Nanobody substitutions against a bacterial DNA polymerase beta domain protein

The surface covered by this nanobody was mainly one face of a helix, together with a neighboring strand and a short stretch of loop. It belonged to the DNA polymerase beta domain region of a bacterial protein. Every structure and outcome described here was computed, and none was tested at the bench.

Target sequence: MTPSIESDPILRAFLERIASVRPLIKRIVLFGSRARGTHRSDSDYDVLLVVSRKDDALLDVLYDAVMDVLLEHGRLVSLKVFPEREFSRLQSLRSPFMEHVNREGVLIG

Starting nanobody: EVQLVESGGGLVQTGDSLRLSCAASGSDFKFFPMAWFRQAPGKQRELVARVSIAGKTTYADFAKVRFTISRDTAKQTVYLQMSSLRPEDTAVYYCAVLGESGFYWGQGTQVTVSS

Predicted structure:
Amino acid sequence: MTPSIESDPILRAFLERIASVRPLIKRIVLFGSRARGTHRSDSDYDVLLVVSRKDDALLDVLYDAVMDVLLEHGRLVSLKVFPEREFSRLQSLRSPFMEHVNREGVLIG
Amino acid sequence: EVQLVESGGGLVQTGDSLRLSCAASGSDFKFFPMAWFRQAPGKQRELVARVSIAGKTTYADFAKVRFTISRDTAKQTVYLQMSSLRPEDTAVYYCAVLGESGFYWGQGTQVTVSS
Repeated sequence: MTPSIESDPILRAFLERIASVRPLIKRIVLFGSRARGTHRSDSDYDVLLVVSRKDDALLDVLYDAVMDVLLEHGRLVSLKVFPEREFSRLQSLRSPFMEHVNREGVLIG
Repeated sequence: EVQLVESGGGLVQTGDSLRLSCAASGSDFKFFPMAWFRQAPGKQRELVARVSIAGKTTYADFAKVRFTISRDTAKQTVYLQMSSLRPEDTAVYYCAVLGESGFYWGQGTQVTVSS
């Protein structure tokens, strides 16, 4: 992970706000323009989360964190949330989306 | 497939009230947070208010006295009651919901507040 991504205040704020559910999260991957370094200053943060199970309590924490970051910092963390089984299935299918994530994604958690 | 339809915008005078509505169709959204955003010309889209799955509400500073967000989960509808409107509230107001694969946005409803 590059130093600029490690020190990004938006990503740090998001990661801090989801700390209570971190044991349920298997993987956190930044992708899209911010992972490539081709973003504009107002670009969203595209973040993929692989979770053990997609239940209401987990989703509430994740999306509250998204909204809190947007309220406090003015930037949108755009989540794609996959259960581990579904992520594994999409990986094995080598979909265009998954190829993009695998090639350019940056593991941040 | 998810569709969000905003309504209730229009041209009003300073000091007026408006109630915006956002109806969701296509999927059951009672399990996802809903929010209102706004975007004035030349500005970033900014959060106005949100309501969590559990019903917790949060407001931007400019909104916390004058605006109220509420949700009718049976109707899959979120409302924004705006009072004491000012010219700086002029913007396109967007409804948002976090669905199964990310955010879904409505097309927006224009609110224009004349002095």

Residues are numbered sequentially along each chain, with no antibody numbering scheme. Each round was built on and compared with the template, meaning the best design up to that point. The first template was the starting nanobody, for which no reliable binding pose emerged.

With S52A+F103W introduced in round 1, the predicted affinity held about steady. These substitutions removed a hydroxyl in CDR2 and enlarged an aromatic ring in CDR3. Neither the template nor the variant could be placed reliably on the target, so there were no contacts to compare, and the template was unchanged.

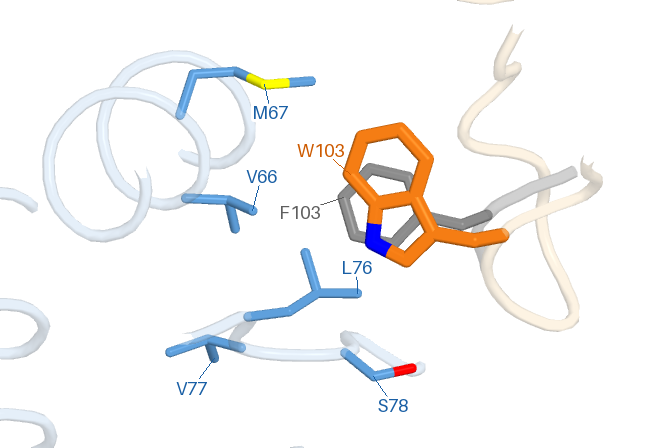
F103W near target V66, M67 and L76, with the old side chain in gray, the new one in orange and target residues in blue. In every panel, a dashed line is a polar contact in that particular model; a bond that most other predictions lack is treated as absent in the text.

In round 2, the S52L+A54R form was predicted to grip the target more tightly. A credible pose appeared, with both CDR2 positions on the helix: binder L52 lay against target D60 and D64, and binder R54 against target D56 and A57. Leucine offered more packing surface than serine, and arginine plausibly suited the acidic surroundings, although this round could not divide the credit between them. The pair became part of the template.

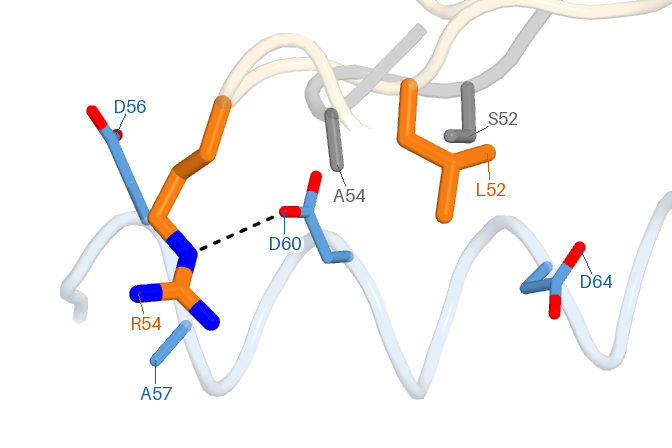
S52L+A54R with target D56, A57, D60 and D64.

Round 3 tried S101N, whose computed effect on binding was essentially nil. The CDR3 serine only grazed target L76, and asparagine did the same. Exchanging small polar side chains at the edge of the interface apparently mattered little, and S101 stayed.

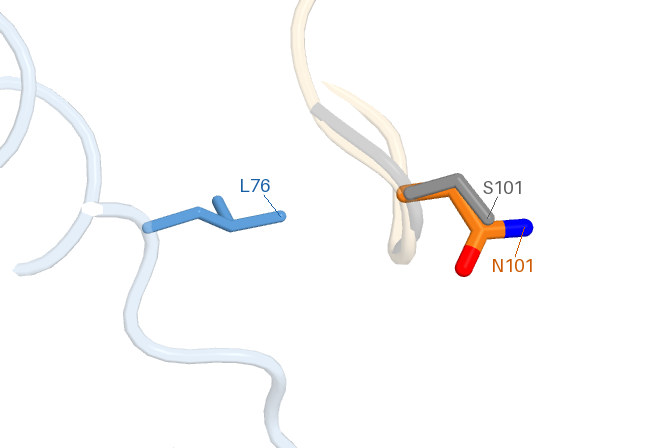
S101N beside target L76.

With L52H introduced in round 4, the predicted affinity fell. Leucine had rested on target D60 and D64, whereas the histidine variant had no dependable pose. Histidine can hydrogen bond to carboxylates, but its rigid ring may have fitted this spot less well than leucine did. The template kept L52.

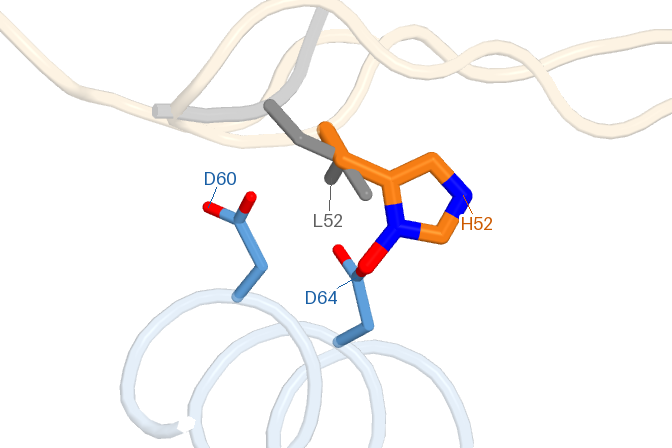
L52H with target D60 and D64.

The S101G+F103Y form, in round 5, was modelled as holding the target less tightly. In the template's CDR3, S101 brushed target L76 and F103 sat against target M67 and L70, but the variant could not be placed with confidence. Glycine might have loosened the loop, or tyrosine might have brought a polar group into a greasy patch. Neither substitution was kept.

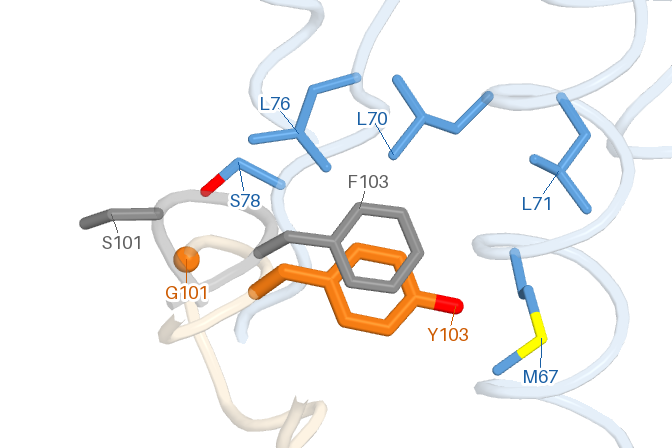
S101G+F103Y with target M67, L70, L71, L76 and S78.

Round 6 tested G102D, and its predicted effect was unfavorable. This CDR3 glycine had made only glancing contact with target L76, and with aspartate the pose became uncertain. So light a contact explained little, though a charge beside leucine or the loss of glycine's backbone freedom could have been responsible. G102 remained.

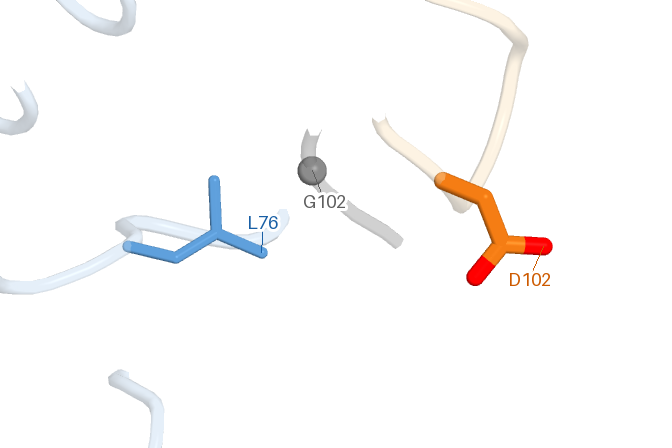
G102D beside target L76, with the variant laid onto the earlier design's pose.

With F103Y introduced alone in round 7, the computed affinity dropped. The binder's phenylalanine had packed against target M67 and L70, and adding just a hydroxyl left no trustworthy pose. A hydroxyl is costly to bury among nonpolar side chains without a hydrogen bonding partner, which was the likely trouble. This substitution could therefore have accounted for the loss in round 5 without help from S101G. The template retained F103.

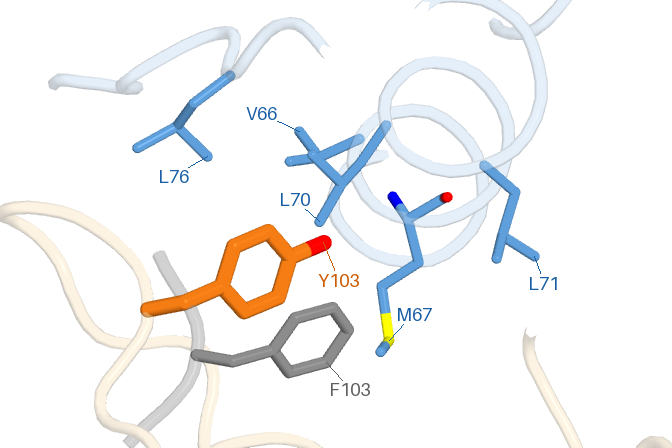
F103Y with target V66, M67, L70, L71 and L76.

In round 8, the R54D form was predicted to grip far less tightly. The binder's arginine had lain against target D56 and A57, and the aspartate variant lost its well-defined pose. The substitution shortened the side chain and reversed its charge near target D56 and D60, so repulsion was a reasonable explanation. R54 stayed in place.

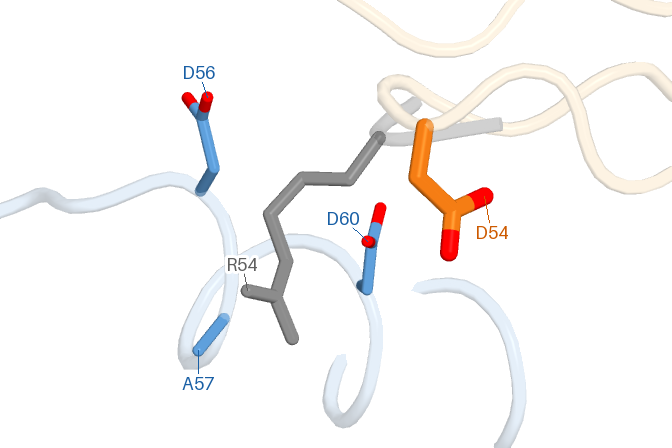
R54D with target D56, A57 and D60.

Round 9 brought R50W, with a strongly favorable effect on predicted binding. The CDR2 arginine had formed salt bridges with target D64 and D68 and touched M67. Tryptophan gave up those charge pairs, but hydrogen bonded to D64 and packed against M67, D68 and L71. Its broad ring seemed well suited to covering the nonpolar part of the helix while still offering an NH to an aspartate.

The surrounding contacts shifted as well. Binder L47 gained target M67, binder L98 gained target Y63 and binder F103 gained target L76, while binder F37 lost target L71. Some of the benefit may thus have come from a better seating of the whole nanobody. W50 joined the template.

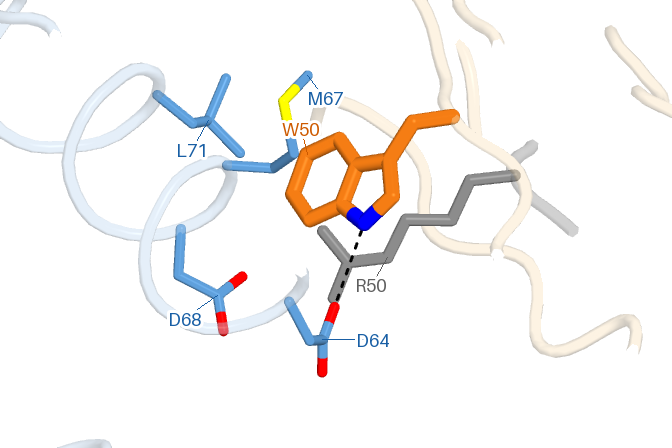
R50W with target D64, M67, D68 and L71.

With P33V introduced in round 10, the predicted affinity rose sharply. The CDR1 proline had touched target Y63, and valine kept that contact while also reaching M67. Nearby, binder K30 gained a salt bridge with target D56. The branched hydrocarbon probably fitted well between the tyrosine and methionine, and removing proline's backbone restraint may have let the loop settle closer. V33 was carried forward.

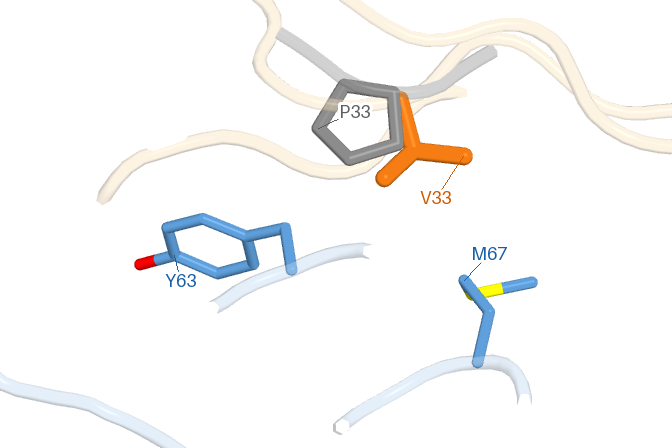
P33V with target Y63 and M67.

The L52F form, in round 11, was computed to hold the target much less tightly. Leucine had packed on target D60 and D64, whereas phenylalanine lay against Y63 and D64. The binder also lost the contact of F32 with target L59, that of L47 with target M67, and the hydrogen bond from W50 to target D64. The larger ring appeared to disturb its neighbors, consistent with the poor showing of histidine here. Leucine was retained.

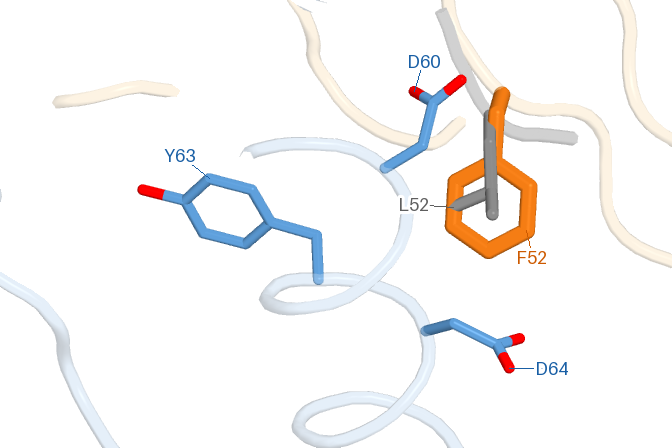
L52F with target D60, Y63 and D64.

Round 12 combined I53Y+R54E in CDR2, and the predicted effect was unfavorable. Binder I53 had packed on target D56 and L59, but tyrosine kept only D56. Binder R54, which in this template packed on target D56, A57 and D60 and formed a salt bridge with D60, gave way to a glutamate that lost both A57 and the salt bridge and put a negative charge close to D56. Backbone hydrogen bonds from both positions to target D60 survived. The charge clash echoed R54D, although the lost packing at position 53 could also have contributed. The pair was discarded.

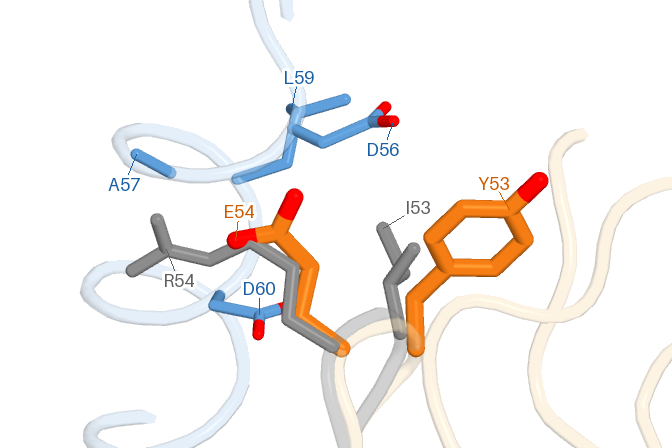
I53Y+R54E with target D56, A57, L59 and D60.

With W50R+L52N introduced in round 13, the modelled affinity stayed about level. Arginine replaced tryptophan's packing and hydrogen bond with a salt bridge to target D68. Asparagine kept leucine's contacts with target D60 and D64 and added a hydrogen bond to D64. Elsewhere, binder F37, I53 and L98 gained target L71, D60 and V66 respectively, while binder F32 lost target L59, binder L47 lost target M67, and binder K56 lost its salt bridge with target D64.

Given round 9, this was a useful reminder that a residue's value can depend on its neighbors. Asparagine may have compensated by taking over the hydrogen bond to target D64, or V33 may have made tryptophan less necessary. The template kept W50 and L52.

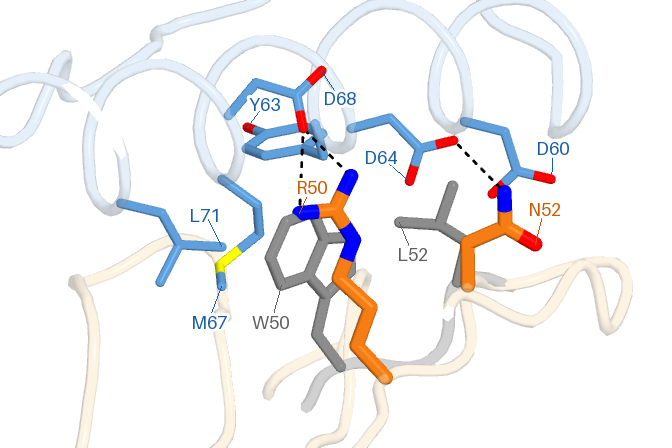
W50R+L52N with target D60, Y63, D64, M67, D68 and L71.

In round 14, the F32A+L52N form was predicted to grip less tightly. The CDR1 phenylalanine had spanned target L59 and Y63, and alanine reached only Y63. Asparagine again hydrogen bonded to target D64 but packed only on D60, which binder I53 now packed against too. Losing the aromatic ring was a plausible cause, but L52N was never tested alone and might have behaved differently beside W50. Neither substitution was adopted.

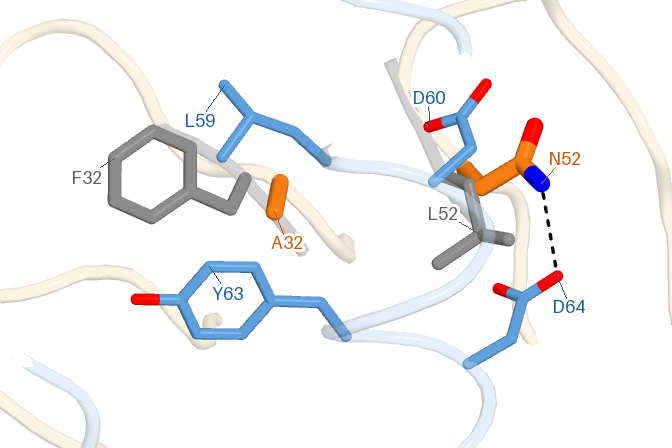
F32A+L52N with target L59, D60, Y63 and D64.

Round 15 tried L98V, which had little or no effect on predicted binding. The shorter CDR3 side chain still packed against target Y63, suggesting that either aliphatic residue could serve. Binder F103 lost its contacts with target M67 and L70, and the contacts did not explain why that cost so little. L98 stayed.

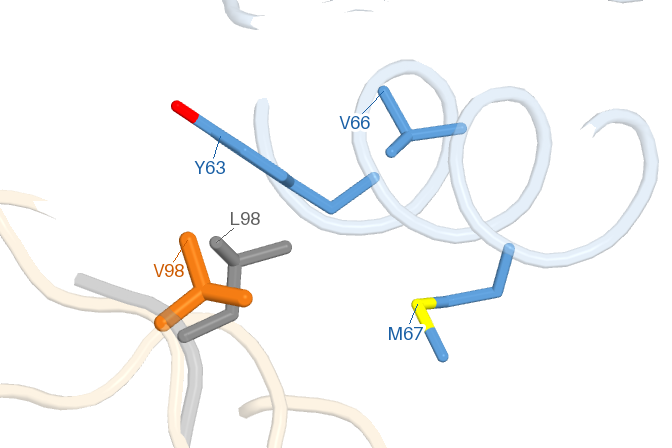
L98V with target Y63, V66 and M67.

With L52G introduced in round 16, the predicted affinity declined. Where leucine had packed on target D60 and D64, glycine scarcely reached D60. Binder I53 picked up packing against that aspartate, but apparently not enough to make up for the missing side chain. The template was left as it stood.

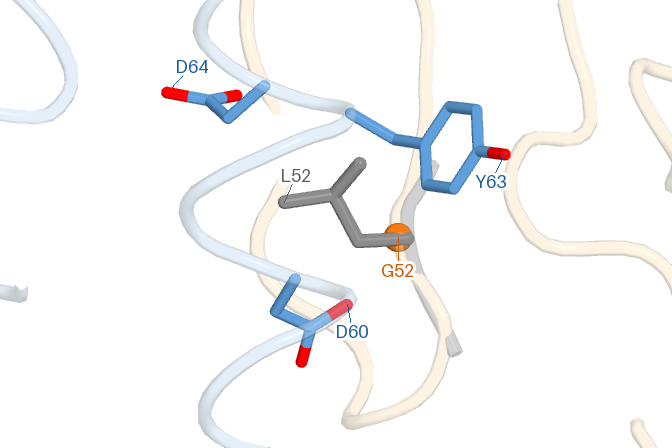
L52G with target D60, Y63 and D64.

The best design overall was the round 10 template, carrying P33V+R50W+S52L+A54R. It had a confidently modelled interface and was predicted to bind far better than the starting nanobody.

Final nanobody: EVQLVESGGGLVQTGDSLRLSCAASGSDFKFFVMAWFRQAPGKQRELVAWVLIRGKTTYADFAKVRFTISRDTAKQTVYLQMSSLRPEDTAVYYCAVLGESGFYWGQGTQVTVSS

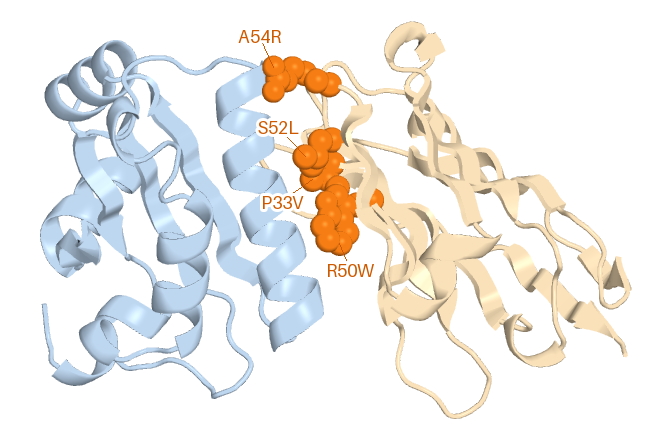
The final complex, with the target in pale blue, the binder in pale orange and side chains that differ from the start as orange spheres.

Taken together, the predictions favored nonpolar cover for the target's L59, Y63, M67, L70, L71 and L76. On the binder, that meant valine over proline at 33, tryptophan at 50 and phenylalanine at 103, supported by F32, I53, an aliphatic residue at 98, and framework F37 and L47. Arginine at 50 was a comparable alternative when paired with asparagine at 52 in the V33 background. Position 52 itself favored a medium-sized side chain, with leucine preferred to glycine, histidine or phenylalanine.

For the target's acidic D56, D60 and D64, the predictions favored positive charges and hydrogen bond donors, most clearly arginine at binder position 54. Binder K30 and K56 also paired with these aspartates, and binder E100 met target K54 and the backbone of K80, though none of the three was varied. The changes to avoid, by these predictions, were acidic residues at binder positions 54 and 102, a tyrosine hydroxyl at 103, and either a ring or no side chain at 52.